Engineer: The binder covers a patch of helices, a strand and adjoining loops on bacterial anhydro-N-acetylmuramic acid kinase.

The target is: MSGHGPLGERALPSMQLPLRLHELLPLRTPRLRLVELDLSHLSPLAAMLADPVVMRYFPRVMTKAESEQWLRRTIDRYRRHGTGLLAVLQDRDGTTAFLGDCGLQVRTFAGRAHLELGYHFTRAAWGRGYATEAAQACVTLALRHLAVSEVIALIRPENVPSIGVARRIGMSRAGCVLHSGLVHDVWRLTREACEALALQ

The starting nanobody, numbered sequentially along its chain, is: QVQLVESGGGLVQAGGSLRLSCAASGSIPSDNLMGWYRQAPGKQRELVAAISTSGLTLYADSVKGRFTISRDNAKNTVYLQMNSLKPGDTAVYYCNLINYRGTLSKHYWGQGTQVTVSS

Predicted starting complex, target first:
Amino acid sequence: MSGHGPLGERALPSMQLPLRLHELLPLRTPRLRLVELDLSHLSPLAAMLADPVVMRYFPRVMTKAESEQWLRRTIDRYRRHGTGLLAVLQDRDGTTAFLGDCGLQVRTFAGRAHLELGYHFTRAAWGRGYATEAAQACVTLALRHLAVSEVIALIRPENVPSIGVARRIGMSRAGCVLHSGLVHDVWRLTREACEALALQ
Amino acid sequence: QVQLVESGGGLVQAGGSLRLSCAASGSIPSDNLMGWYRQAPGKQRELVAAISTSGLTLYADSVKGRFTISRDNAKNTVYLQMNSLKPGDTAVYYCNLINYRGTLSKHYWGQGTQVTVSS
Repeated sequence: MSGHGPLGERALPSMQLPLRLHELLPLRTPRLRLVELDLSHLSPLAAMLADPVVMRYFPRVMTKAESEQWLRRTIDRYRRHGTGLLAVLQDRDGTTAFLGDCGLQVRTFAGRAHLELGYHFTRAAWGRGYATEAAQACVTLALRHLAVSEVIALIRPENVPSIGVARRIGMSRAGCVLHSGLVHDVWRLTREACEALALQ
Repeated sequence: QVQLVESGGGLVQAGGSLRLSCAASGSIPSDNLMGWYRQAPGKQRELVAAISTSGLTLYADSVKGRFTISRDNAKNTVYLQMNSLKPGDTAVYYCNLINYRGTLSKHYWGQGTQVTVSS
């Protein structure tokens, strides 16, 4: 059990917005390139968010119109918050594969602002460690370069694949919340824990 | 496989207007995105405007209200109407087309057309 549970809500330094994530992009990993989403990603993004298998742990799938609105809100978040979900891309032989999205969103609950890790990956991208690779890069960027002390993820208890990602990147379960009418576990990674993993 | 031919660049006084055109030919799937990027000396190439086949548009903040993108789907041609031009709009303007095949995308680029805005 985390020492930062609901009973021990602590006074954290306010996260100063906007964060400056765009100055650190593109974010590159051994296999991936993460960049801000834009209109050039809408076609594959909309197809992914309309897939009920991809979206089975989310409240519902999205129509193309809803995906366009989601994209515009995401672009607005880059401006307003300096961070948000990023396109996860893989370049090969003059083409680019859209693998999904991954990144950090500002979320307020229980009177506090949090930096939340979220992601969606296409079925073609599953089972290859891409979610772990992208998520690790995003949380490391945030904890080392964006002046935040911790990152969270909200994961439905039945979403075993996403729990696996959280564990592999070093997050610990820290409680639960009701979000969009559904119970979610709260997973957390502190800067201190992230730094300890980097020394290994 | 896809060829892009830009036209309409040139020299213009500040406050003036130019209209760029880009015609695409070759193997062009119905699901594509066309648009314009620009690159000034010493700077990275940046998006100016883009338009989908359904007419959805996106503009860089620096050009909103001054530039208008449109397209003719039957001719696979995109247009950029540039009004109220400023010296800071001086750049090589590149036409771009993105073909989508499932999760894959491929960018195609024109050779670029110079736009110079004198003060």

How do they meet?

Analyst: The binder's CDR1 and CDR2 lie against the helices, around target Leu39 and Ser40, while CDR3 pairs with the strand at target Thr96 and Phe98. All structures and outcomes here are computed, with no experiment behind them. Each design mutates the reference, the best binder so far.

Engineer: Is T103V with L104V a predicted gain in affinity?

Analyst: No, a large loss. In CDR3, Val103 keeps threonine's contacts with target Phe98 and Thr122, and Val104 still touches target Ala97 while adding Thr95. These contacts don't explain the drop.

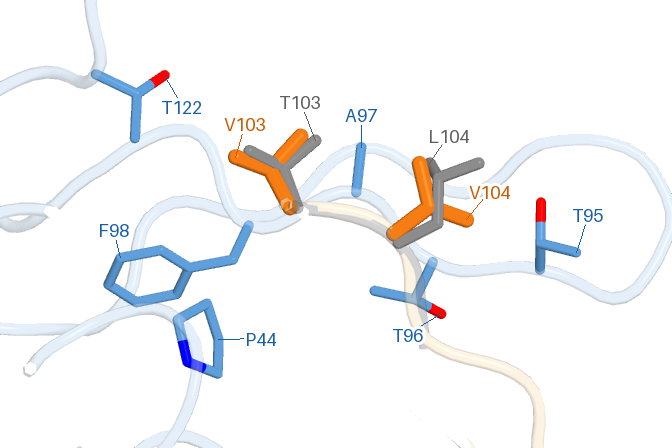
T103V and L104V near target Ala97 and Phe98, with old side chains gray, new ones orange and target residues blue. These views use one predicted model apiece and draw its polar contacts as dashes; only those that persist from model to model count as bonds in the text.

Engineer: How would you classify L58Q, T103G and K106R together?

Analyst: Enhancing, as predicted, so this becomes the reference. In CDR2, Gln58 keeps leucine's packing on target Leu39, and its amide adds a hydrogen bond to that backbone. Gly103 loses target Thr122 but still pairs with Phe98. Arg106 settles against target Thr95, and binder Ser105 gains a bond to target Thr96. The added bonds may help, though no mutation is isolated.

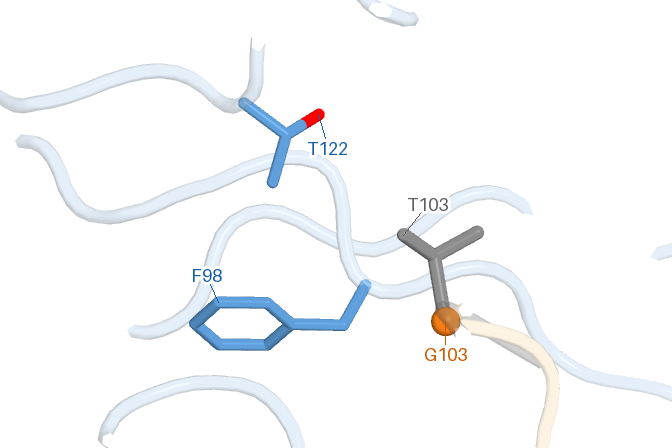
T103G beside target Phe98 and Thr122.

Engineer: Is D31S, S52L and T57I a downgrade?

Analyst: Yes, a large predicted one. Ser31 in CDR1 loses aspartate's hydrogen bond to target Ser43. Leu52 packs more closely on target Leu39, Ile57 remains peripheral, and Arg106 gains a bond to target Asp93. Losing Asp31 may outweigh those gains.

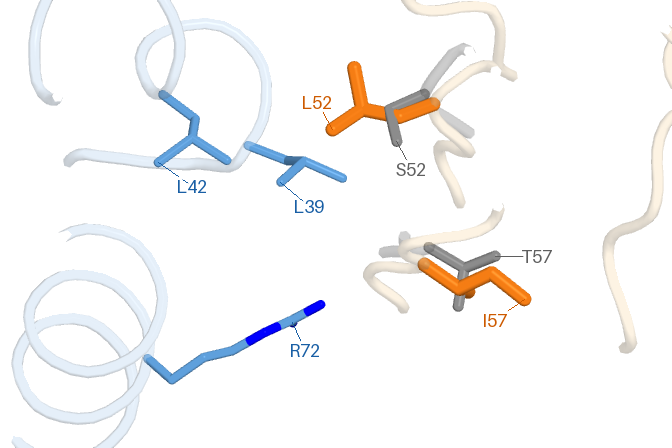
S52L and T57I near target Leu39 and Arg72.

Engineer: What do D31G, L56I and R106S do to binding?

Analyst: Modelled binding suffers badly, and no reliable pose emerges. The replaced residues touched target Ser43, Leu39, Glu68 and Thr95, but the new contacts are unknown.

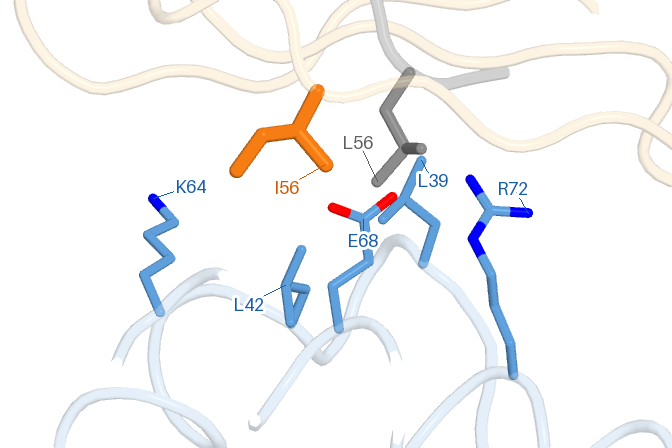
L56I near target Leu39 and Glu68.

Engineer: Does L33T, A50W and S105H gain affinity?

Analyst: No, predicted affinity falls sharply, leaving the placement uncertain. Leu33 covered target Leu39 and Ser40, Ala50 grazed Leu39, and Ser105 bonded to target Thr96. The two larger side chains may not fit.

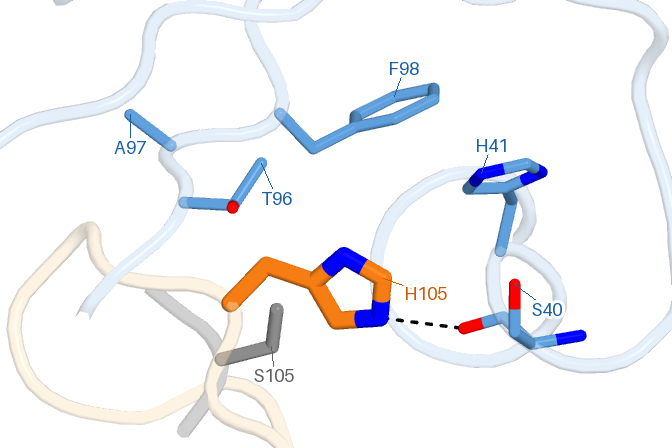
S105H near target Ser40 and Thr96.

Engineer: Is S52R, L56M and Q58L enhancing, neutral or detrimental?

Analyst: Strongly detrimental in the prediction, with no trustworthy pose. All three positions bordered target Leu39. Leucine cannot make Gln58's side-chain hydrogen bond, and arginine brings bulk and charge beside a hydrophobic residue; either could contribute.

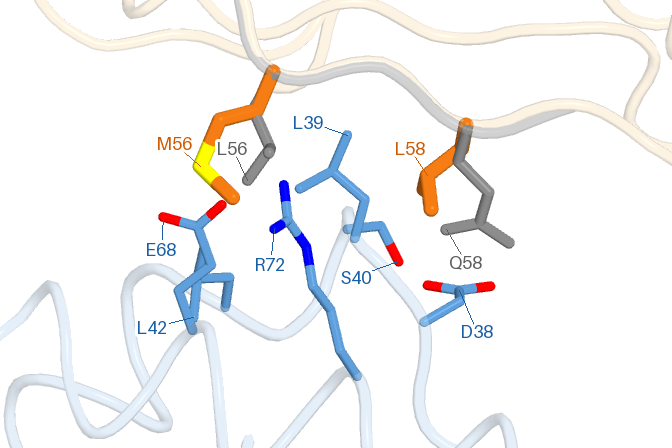
Q58L and L56M, laid onto the earlier pose, near target Leu39 and Glu68.

Engineer: Should L56E, S105R and R106K count as a downgrade?

Analyst: Yes, predicted binding is far weaker and the pose unresolved. Glu56 puts an acid where leucine touched target Glu68, possibly causing repulsion. Arg105 lacks the hydroxyl serine offered target Thr96, and Lys106 replaces the arginine against target Thr95.

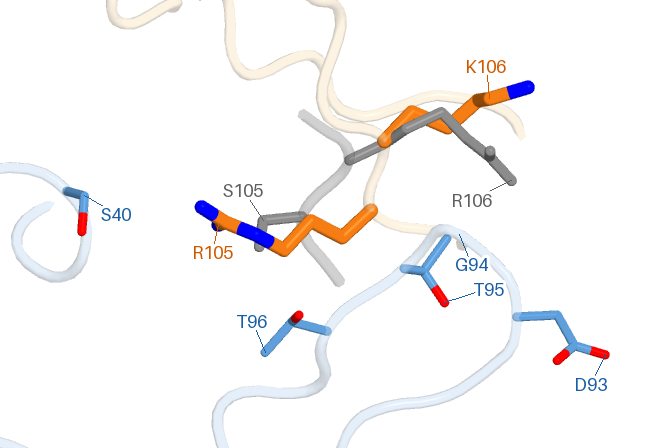
S105R and R106K, laid onto the earlier pose, near target Thr95 and Thr96.

Engineer: How do you characterise L56F, I98Y and L104T?

Analyst: Very unfavourable for computed binding, without a dependable pose. Aliphatic side chains against target Leu39, Ser40 and Ala97 become aromatic or polar, which may disturb their fit.

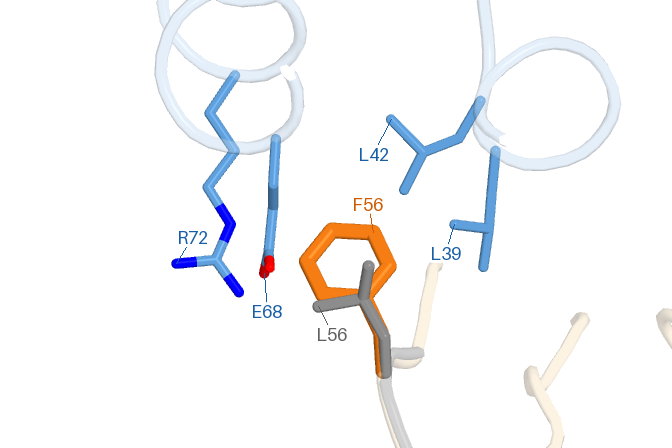
L56F, laid onto the earlier pose, near target Leu39 and Glu68.

Engineer: Is S52T with H107R a gain?

Analyst: Yes, predicted affinity improves, and both carry forward. Threonine's extra methyl plausibly turns a glancing contact with target Leu39 into real packing. Arg107 in CDR3 just reaches target Ser40, whereas histidine had no lasting contact.

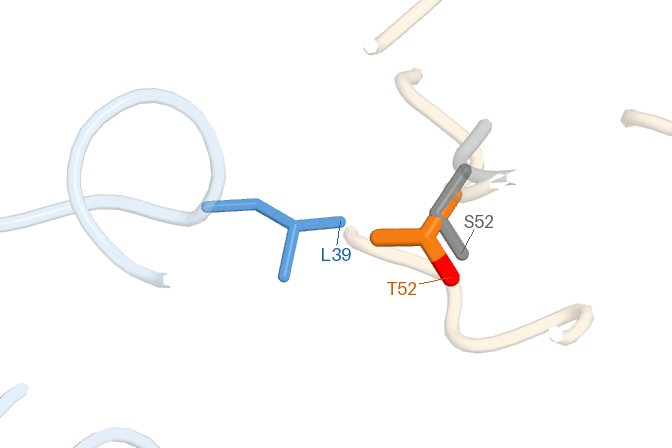
S52T beside target Leu39.

Engineer: How do P29L, S54D and L56I rate?

Analyst: Enhancing for predicted affinity, making a new reference. In CDR2, Asp54 forms a salt bridge with target Lys64 that serine lacked. Ile56 trades target Leu39 for Leu42 and keeps Glu68. Position 29 stays off the interface. Charge pairing is a plausible contributor, and Ile56 evidently can fit, despite its earlier showing.

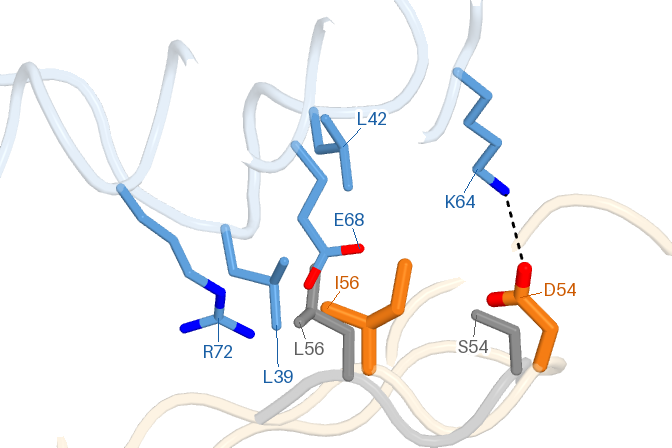
L56I and S54D near target Leu42, Lys64 and Glu68.

Engineer: Is I98V with S105R a step down?

Analyst: Yes, a steep one in the prediction. The shorter Val98 loses target Ser40. Arg105 keeps the backbone pairing with target Thr96 but loses serine's additional bond and approaches target Arg33, a like charge. New bonds from Arg105 and Arg107 to target Ser40 apparently don't compensate.

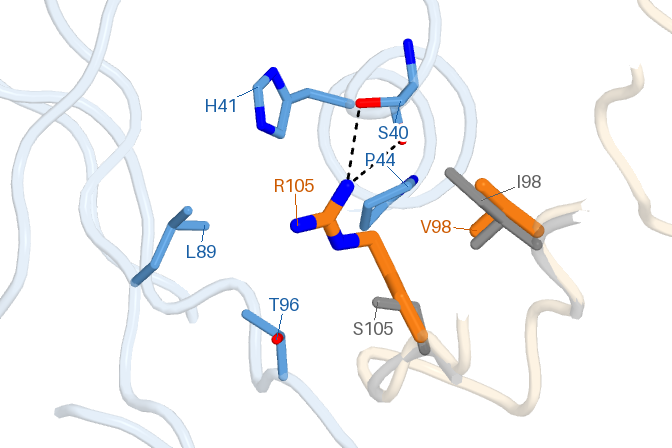
S105R and I98V near target Ser40 and Thr96.

Engineer: What is the effect of I56Y and R106W?

Analyst: Neutral: predicted binding is about unaltered, and the reference stays. Tyr56 keeps isoleucine's contacts and adds target Lys64. Trp106 gives up target Asp93 and Gly94 for packing on Thr95. Gains and losses may cancel.

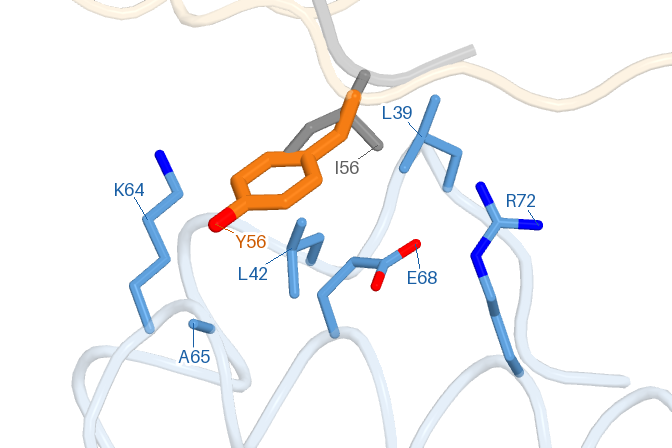
I56Y near target Leu42, Lys64 and Glu68.

Engineer: Does D31S, L33F and R106L raise affinity?

Analyst: No, it reduces predicted affinity. Phe33 packs as leucine did, but Ser31 loses the bond to target Ser43, and Leu106 exchanges the bond to target Asp93 for contact with Thr95. Binder Tyr100 also loses packing on target Ser40. Weaker polar anchoring may be responsible.

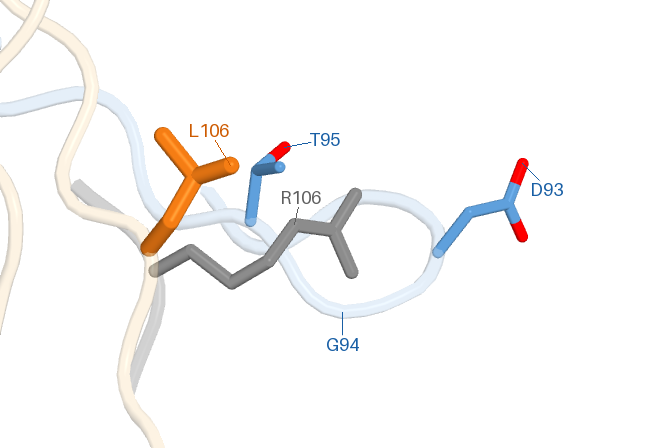
R106L near target Asp93, Gly94 and Thr95.

Engineer: How would you classify D54H, I56L and S105T?

Analyst: Detrimental, by prediction. Thr105 preserves both bonds to target Thr96, and Leu56 moves from target Leu42 back to Leu39. His54 loses the salt bridge to target Lys64, and Arg106 lets go of target Asp93, either of which could be costly.

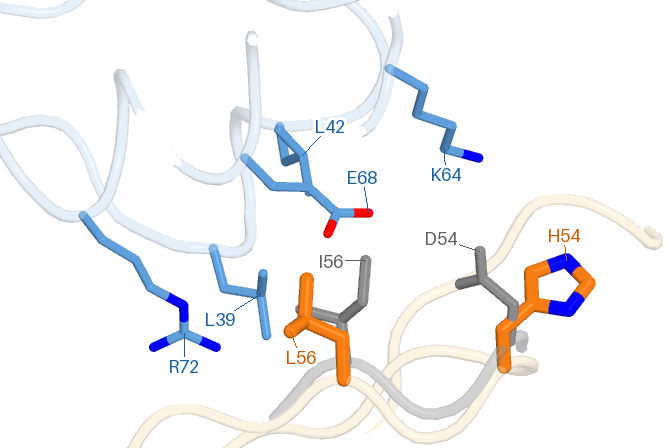
I56L and D54H near target Leu39, Leu42 and Lys64.

Engineer: Is I56F, Y100R and L104Q a downgrade?

Analyst: Yes, a large predicted one. Phe56 adds target Lys64, and Gln104 still touches target Ala97. Arg100 keeps tyrosine's bond to target Ser40 but loses packing on Ser40 and Pro44, while Ile98 also loses Ser40. The flat ring probably suits that surface better.

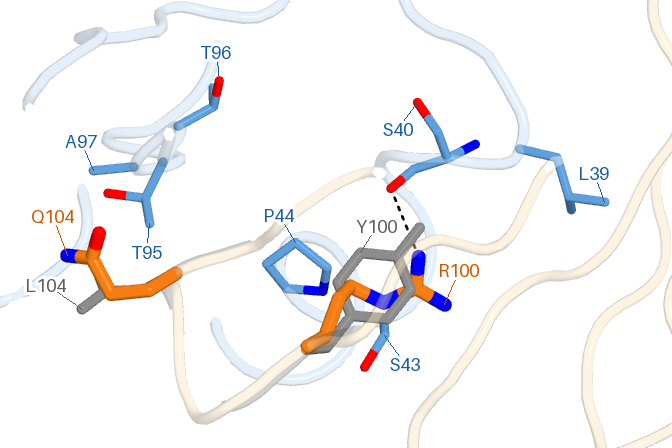
Y100R and L104Q near target Ser40, Pro44 and Ala97.

Engineer: How do T52D and T57N affect binding?

Analyst: Predicted binding is essentially unchanged, so neither is kept. Asp52 swaps packing on target Leu39 for a salt bridge to target Lys64. Asn57 retains the hydrogen bond to target Arg72, made through the binder's backbone.

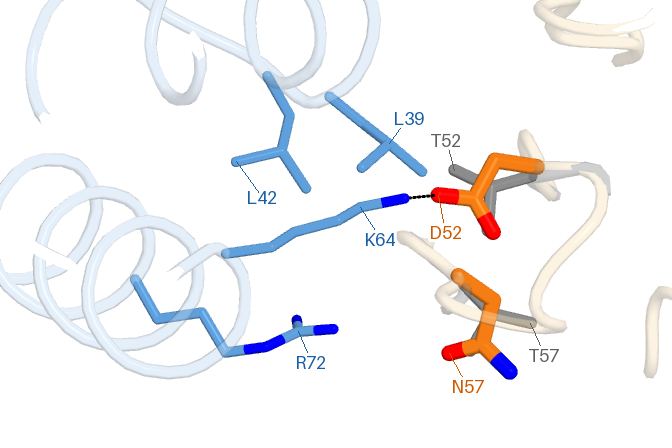
T57N and T52D near target Leu39, Lys64 and Arg72.

Engineer: Which design is best overall?

Analyst: The one combining P29L, S52T, S54D, L56I, L58Q, T103G, K106R and H107R. It has a confident pose and is predicted to bind far better than the start.

Its sequence is: QVQLVESGGGLVQAGGSLRLSCAASGSILSDNLMGWYRQAPGKQRELVAAITTDGITQYADSVKGRFTISRDNAKNTVYLQMNSLKPGDTAVYYCNLINYRGGLSRRYWGQGTQVTVSS

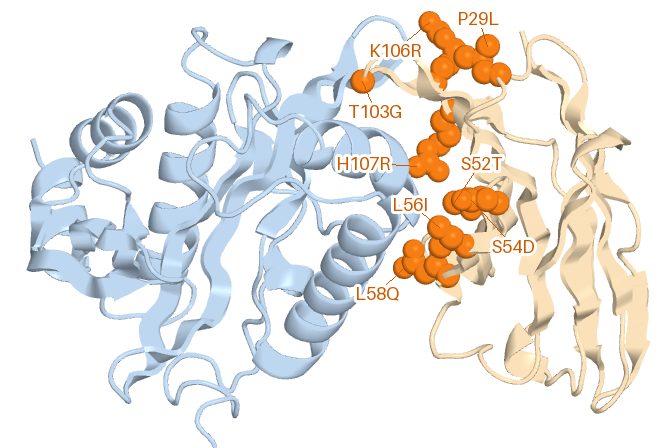
The final complex, with the target pale blue, the binder pale orange and side chains that differ from the start as orange spheres.

Engineer: What does this target want from a binder?

Analyst: The predictions favor packing around target Leu39, Ser40, Leu42 and Pro44, supplied by binder Leu33, Thr52, Ile56, Ile98 and the Tyr100 ring. Polar anchors surround it: Asp31 to target Ser43, Asp54 to target Lys64, Gln58 to the target's Leu39 backbone, and framework Asp61 to target Arg79. Along the target strand, they favor Gly103 pairing with Phe98, Leu104 against Ala97 and a small hydroxyl residue at 105 for Thr96, with Arg106 reaching target Asp93.

They disfavor losing Asp31 or Asp54, replacing Ile98, Tyr100 or Leu104, and putting bulk or positive charge at 105. Since mutations always come in groups, each preference remains an inference.